A binder for this site on the ATP-dependent dethiobiotin synthetase BioD, from an unclassified member of Candidatus Hydrogenedentes, had to meet two kinds of surface at once: a patch of aromatic and aliphatic side chains, and a rim of loops and basic residues. All structures and binding outcomes described here came from computational prediction, and none was measured.

Target sequence: MTRNYSTKFISVVGTDTGVGKTSATRTISDHLSKLGYSVRAVKPYVSGSTFGKWEDCDLLDPLRKYRTPARYCLPLSPYGAVRKGEKLTEKKKIFNYIAKASIKVDWLVIEGIGGVMVPLEKKYLWLDFHEKYRWPAVIVGRGRLGTLNHTLLTITALKSREIPILGFILCNTDDYSFEETKENAEIIKEISSVEALGMIEYNASDWKKAWLRGINWKRMEKYFEAS

Starting minibinder, 91 residues: SLLDRLTAALENGDEDLLADLIRAALSDDGDDDDQDDLWDFLLRYFDPQQAMVYYAALQNGEYADVVQDLQEAYNRLFGGDDDDDDRRRRR

Predicted starting complex, target first:
């Protein structure tokens, strides 16, 4: 039996909810698979069920092999839902879930919930998981006005904990000017020295095409090969 | 503490004791402090991503392979002119 204890990790973090983390996670995972790697994508936390279902989970794990352990019904942060009476899923269970998902794959891609400062427990943020486990992060933010602040705050939070940052992706979730999105990416790079891994044009009819075209695969693949 | 016992077993090359200590820490009789000590022990020799994979492998019963990699990592960090036989006894 061939041993494989060299699994590589990517954590997809957002500047906020609804910025394109699921699309990023799926696009990165599909590309790794096309390159010949075995890949698993997981989402440890979800909130806001619709008829007892969480759409992000269905997209990432259609066969339900690594079912999300922290499933909150209310459309709140995990700790917000707990304050409203939902049962806390403790961080130890989340660790065990991620650890089990990391066996016998070349890559584990972890999709976060909300932004990095989202509270999971009273005194535990999603950022605290990253500080402990040092998963290299891909940051996903919106392309539109306001992203300079939100993306730089996210970068600053990760850097303050010495968490490796692979780069950031700005995603237009509406028809905001793509030229302004490119300008925002240049400013973020100039200020933070973090590279843009992609800039995604809005495409309501074919989000997969927009993501495949918008990611800088040459730059992204350097991280895959630098293992 | 378990961390001290794990460290001593590794330094002495006692691979059987090291595996037994790990097995006990992961058993139903192990407590949260033992699991934290095992995690901290792995972090002495591996970066956090590698430590998570080894932790999962230990939970899956892969003691011999992980103990071998631990002994190799220890020897690379602290090995010197040690005799191979003595080093095997300390693993």
């Amino acid at each position: 039996m061939t041993r494989n204890y060299s699994t590589k990790f990517i954590s997809v973090v957002g500047t906020d909810t609804g910025v394109g983390k699921t699309s990023a996670t799926r696009t990165i995972s599909d590309h790794l698979s096309k390159l010949g790697y075995s890949v698993r994508a997981v989402k440890p936390y979800v909130s806001g069920s619709t008829f007892g279902k969480w759409e992000d989970c269905d997209l990432l794990d259609p066969l339900r092999k690594y079912r999300t352990p922290a499933r909150y019904c209310l459309p709140l942060s995990p700790y917000g839902a707990v304050r409203k009476g939902e049962k806390l899923t403790e961080k130890k269970k989340i660790f065990n879930y991620i650890a089990k998902a990391s066996i016998k794959v070349d890559w584990l891609v972890i999709e976060g919930i909300g932004g990095v400062m989202v509270p999971l427990e009273k005194k535990y943020l999603w950022l605290d998981f990253h500080e402990k486990y040092r998963w290299p992060a891909v940051i996903v933010g919106r392309g539109r006005l306001g992203t300079l602040n939100h993306t730089l705050l996210t970068i600053t939070a990760l850097k303050s904990r010495e968490i490796p940052i692979l780069g950031f992706i700005l995603c237009n979730t509406d028809d905001y000017s793509f030229e302004e999105t490119k300008e925002n990416a240049e400013i973020i790079k100039e200020i933070s020295s973090v590279e843009a891994l992609g800039m995604i044009e809005y495409n309501a009819s074919d989000w997969k095409k927009a993501w495949l075209r918008g990611i800088n695969w040459k730059r992204m693949e350097k991280y895959f090969e630098a293992s | 503490s378990l961390l001290d016992r794990l460290t001593a077993a590794l330094e002495n090359g006692d691979e059987d004791l090291l595996a037994d200590l790990i097995r006990a820490a992961l058993s139903d009789d192990g407590d949260d402090d033992d699991q934290d000590d095992l995690w901290d022990f792995l972090l002495r020799y591996f970066d956090p991503q590698q430590a998570m994979v080894y932790y999962a492998a230990l939970q899956n019963g892969e003691y011999a392979d992980v103990v071998q990699d631990l002994q190799e990592a220890y020897n690379r960090l602290f090995g010197g002119d040690d005799d191979d036989d003595d080093r095997r006894r300390r693993r």

The binder laid its fourth helix across the patch formed by target F9, F95, I98, A99 and Y133. Its third helix reached target K92 and K132, while its fifth lay beside target R3 and Y5. Each design was made from the best one so far, the incumbent, and compared with it.

The first design combined M52->V and Y55->M in the fourth helix. Binder M52 had touched all of that patch, and Y55 had rested on target F95. The predicted affinity class for the pair was severely compromised. No reliable bound arrangement emerged. Short, branched valine probably could not match the reach of methionine, although the lost aromatic ring may also have mattered.

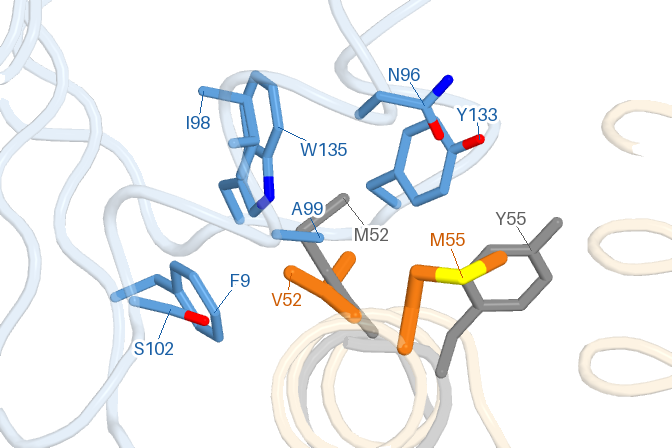
M52->V and Y55->M near target F9, I98, A99 and Y133, with old side chains gray, new ones orange and target residues blue. Dashes in these pictures mark polar contacts in a single prediction; the description keeps to bonds found in a majority of the models.

The replacement Q49->E altered a binder glutamine that lay against target F9 and P136 and hydrogen-bonded to the backbone of R134. Should the binder carry it, affinity was predicted to fall steeply. The complex could not be modelled with confidence. Glutamate has nearly the shape of glutamine but cannot donate a hydrogen bond, and its charge was probably costly beside nonpolar groups.

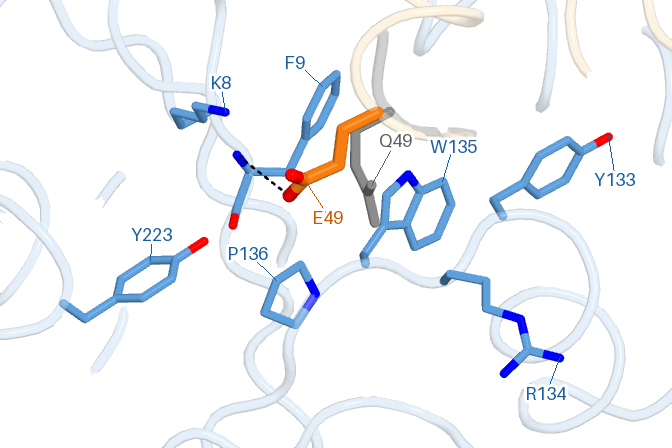
Q49->E beside target F9, R134 and P136.

Next, Y54->F removed the hydroxyl from a fourth-helix ring that leaned on target Y5. All told, this variant was expected to bind more weakly. The ring contact survived, and binder D69 gained a hydrogen bond to target Y5, but that tyrosine lost its packing with binder A57 and its hydrogen bond with E62. Binder Q35 also released target K92. The hydroxyl may have helped organize the groups around Y5.

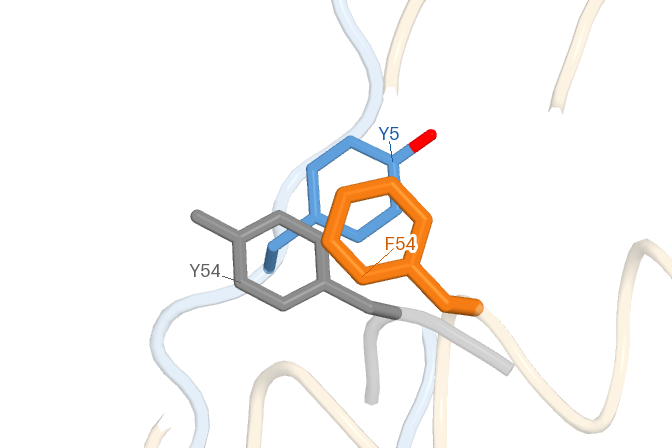
Y54->F next to target Y5.

In the third helix, Q35->F came with W39->F. Binder Q35 had hydrogen-bonded to target K92, and W39 had covered target F95, K132 and Y133. Put simply, the pair made the modelled binder stick more tightly, and this design became the incumbent. F39 kept the partners of the tryptophan, while F35 packed against target K92 and F95. A wider nonpolar cover over F95 was a plausible cause, though neither replacement was tested alone.

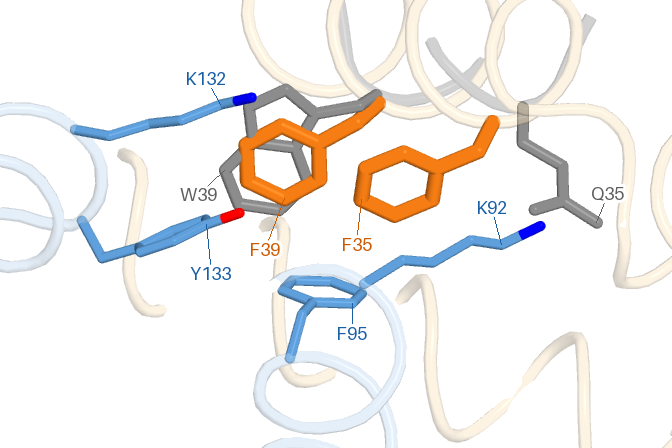
Q35->F and W39->F with target K92, F95, K132 and Y133.

E62->K reversed the charge of a binder loop residue that hydrogen-bonded to target Y5. For predicted binding, it was detrimental. K62 only grazed Y5, although a salt bridge appeared between binder D40 and target K132. Lysine cannot accept a hydrogen bond as a carboxylate can, which may explain the loss.

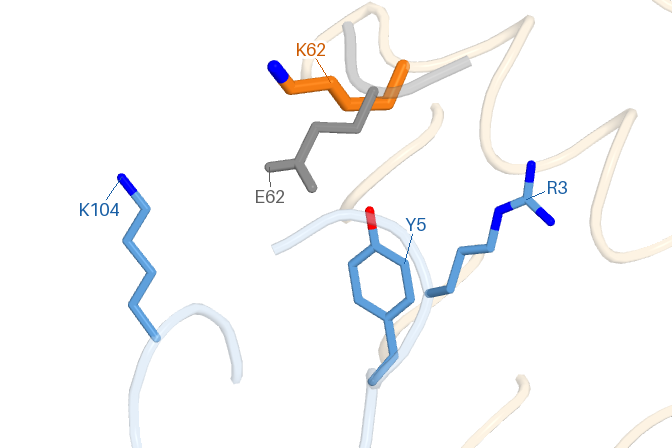
E62->K among target R3, Y5 and K104.

The following design joined A57->D to D69->N. Binder A57 had sat against target Y5, and D69, in the fifth helix, had formed a salt bridge with target R3. Introduced into the incumbent, the pair produced a large loss in computed binding. No dependable complex was obtained. Either placing a carboxylate against a ring or removing a charge pair could have been responsible.

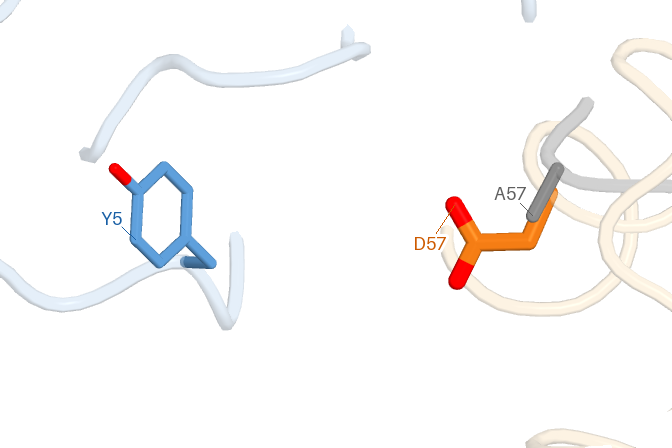
A57->D beside target Y5.

P48->L was tried with A57->E. Binder P48, early in the fourth helix, had nestled against target Y133 and R134, and A57 against target Y5. The predicted affinity class was again severely compromised, and the binder's placement was uncertain. An acid at position 57 was once more a suspect, but leucine might equally have disturbed the fit of the compact proline.

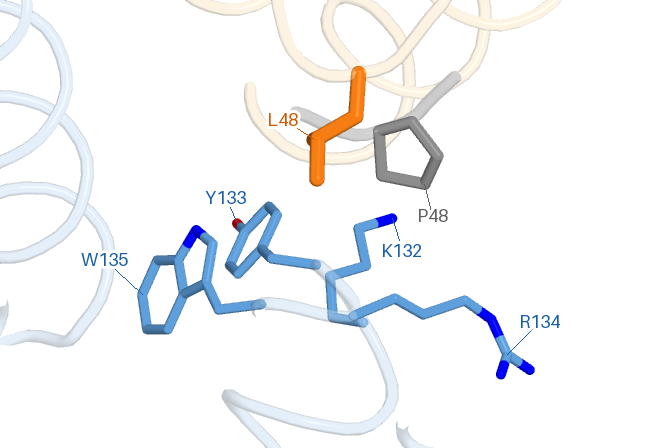
P48->L near target K132, Y133, R134 and W135.

Another design paired F39->H with Y54->I, changing the binder ring that covered target F95, K132 and Y133 and the one that met target Y5. Should the binder carry both, its affinity was expected to drop sharply. H39 stayed on K132 and Y133 and hydrogen-bonded to the K132 backbone, but left F95. I54 still touched target Y5, whereas binder A57 and E62 lost their interactions with it, and binder V53 left target F9. New polar contacts apparently did not repay the lost packing.

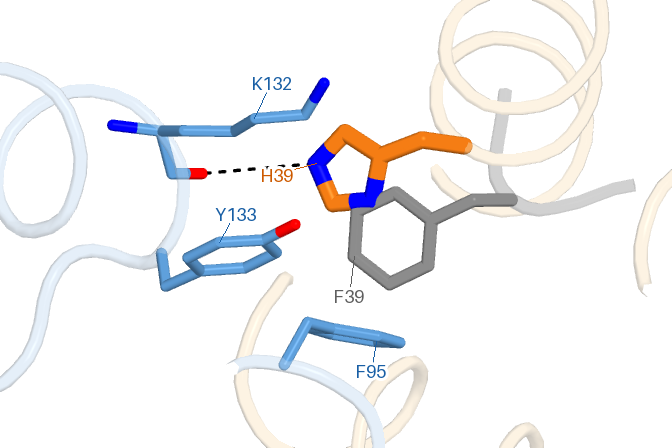
F39->H with target F95, K132 and Y133.

E62->L put a nonpolar side chain in place of the loop glutamate that hydrogen-bonded to target Y5. All told, the variant was predicted to bind more weakly. L62 scarcely reached Y5, and binder D65 gave up its salt bridge with target R3 while gaining a hydrogen bond to Y5. The similar results for leucine and lysine suggested that the missing carboxylate was the common cause.

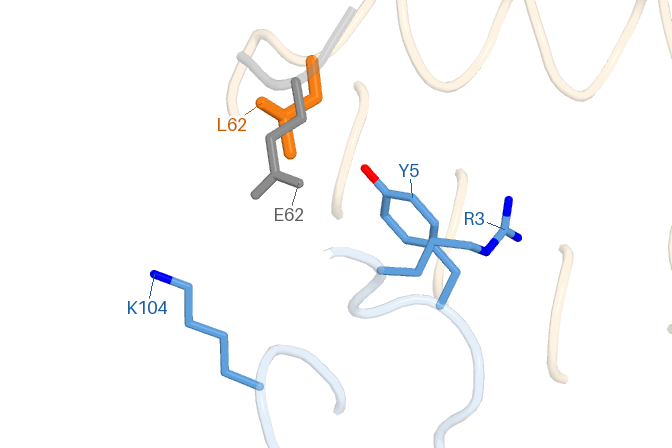
E62->L among target R3, Y5 and K104.

Q50->R lengthened a fourth-helix side chain that hydrogen-bonded to the backbone of target Y5. Put simply, it made the binder stick more tightly in the prediction, and it joined F35 and F39 in the incumbent. R50 bonded to the backbone at both target Y5 and T7 and lay along S6. Arginine's reach and multiple donors probably suited this stretch of loop backbone.

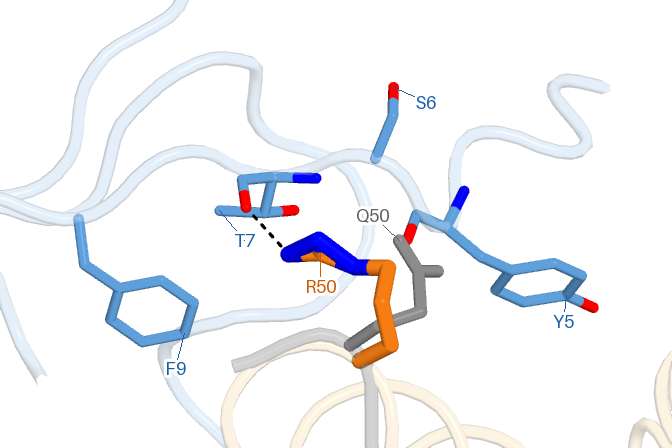
Q50->R alongside target Y5, S6 and T7.

R50->S and A57->S then placed serine where the binder had held the target loop from Y5 to T7 and where alanine had met Y5. For computed binding, the pair was strongly detrimental. S57 kept its contact, but S50 hardly reached the loop, and binder D65 no longer packed against target Y5. The lost backbone hydrogen bonds seemed the likelier cause, though S57 could not be cleared.

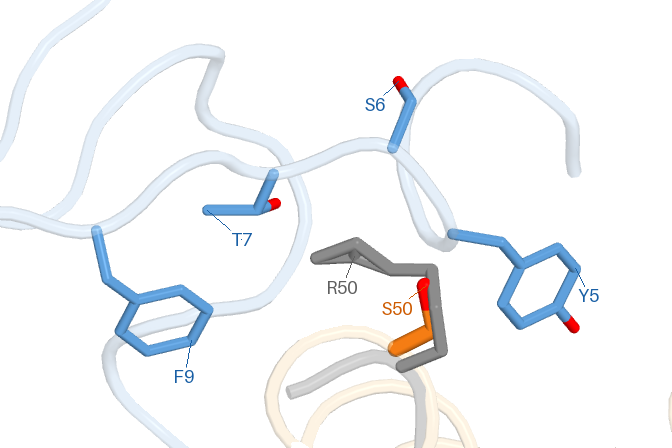
R50->S alongside target Y5, S6 and T7.

R50->Y and Y54->W exchanged the same loop-binding arginine for a ring and enlarged the binder ring beside target Y5. Introduced into the incumbent, they produced a large loss in predicted binding. With no trustworthy complex to inspect, crowding and lost hydrogen bonds remained conjectures.

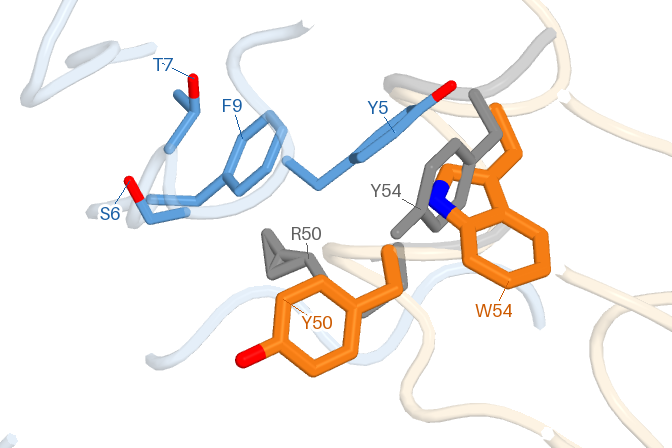
R50->Y and Y54->W near target Y5, S6, T7 and F9.

A56->G deleted a fourth-helix methyl group that had pressed on target A99 and I103. The predicted affinity class was improved, and the design became the incumbent. G56 only brushed target A99, K100 and I103, while binder D40 gained a salt bridge with target K132. The local contacts did not explain the gain, particularly as glycine usually destabilizes helices. Perhaps the extra room let the helix settle differently.

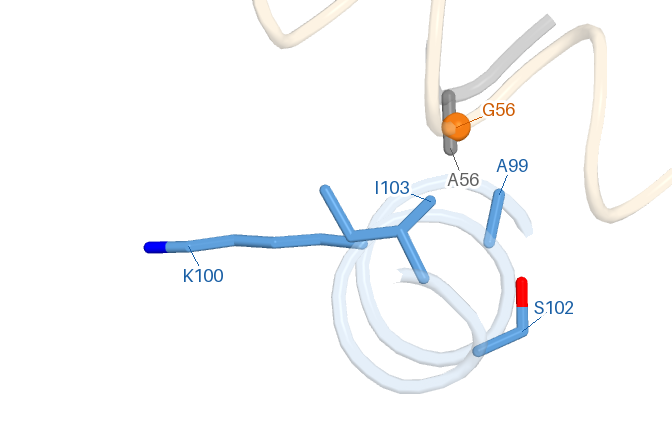
A56->G facing target A99, K100 and I103.

F39->I was combined with D65->A. Binder F39 had spanned target F95, K132 and Y133, and D65, in the fifth helix, had lain against target R3 and Y5. Should the binder carry both, its affinity was predicted to rise, and both passed into the incumbent. I39 touched only F95 and A65 only Y5, and binder D69 lost its salt bridge with target R3. These reduced contacts gave no clear explanation, but a nonpolar group on F95 may have sufficed, and alanine may have been easier than aspartate to bury beside Y5.

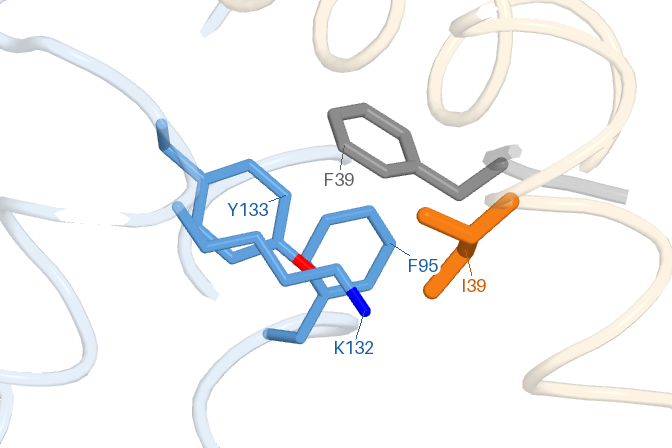
F39->I with target F95, K132 and Y133.

R50->Y was also tried alone, replacing an arginine that by then hydrogen-bonded only to the backbone of target Y5. All told, the variant was computed to bind far more weakly. Y50 rested on target S6 without that bond. Binder Q49 also lost its hydrogen bond to the backbone of target R134. New contacts, including a salt bridge from binder E62 to target K104, apparently could not make up for these losses.

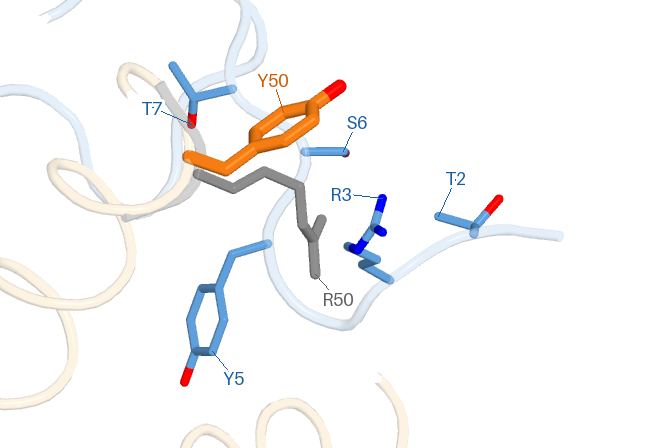
R50->Y near target R3, Y5, S6 and T7.

The best design overall therefore carried Q35->F, W39->I, Q50->R, A56->G and D65->A. It was predicted to bind far better than the starting design, with a confidently modelled interface.

Final sequence: SLLDRLTAALENGDEDLLADLIRAALSDDGDDDDFDDLIDFLLRYFDPQRAMVYYGALQNGEYAAVVQDLQEAYNRLFGGDDDDDDRRRRR

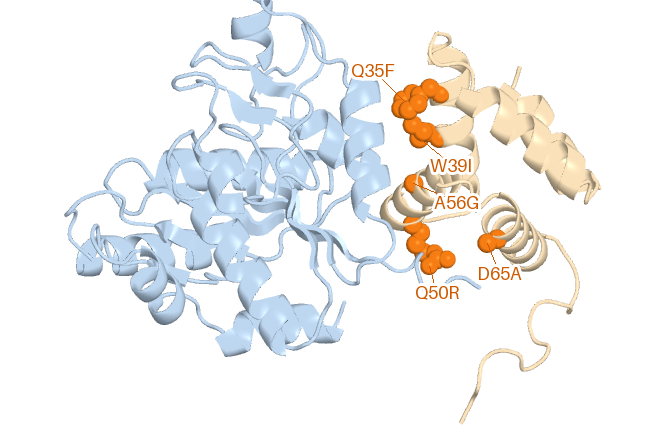
The final complex, with the target pale blue, the binder pale orange and side chains that differ from the start as orange spheres.

The predictions favored a nonpolar center with hydrogen bonds at its edges. In the center, binder M52 reached across the target patch, flanked by P48 and V53, while F35, I39 and Y55 gathered around target F95. The evidence here came from contacts and paired replacements, so individual contributions remained uncertain. Single replacements gave firmer preferences: an amide at binder position 49 for the backbone of target R134, a long donor such as arginine at 50 for the backbone of target Y5, and tyrosine at 54 and glutamate at 62 around that same target residue. Small side chains suited the remaining sites, with glycine at 56 and, less certainly, alanine at 57 and 65.

The predictions disfavored an acid at binder position 49, tyrosine at 50, and removal of the hydroxyl at 54 or the carboxylate at 62. Judging from pairs only, they also argued against histidine at 39, serine at 50, valine at 52 and acids at 57.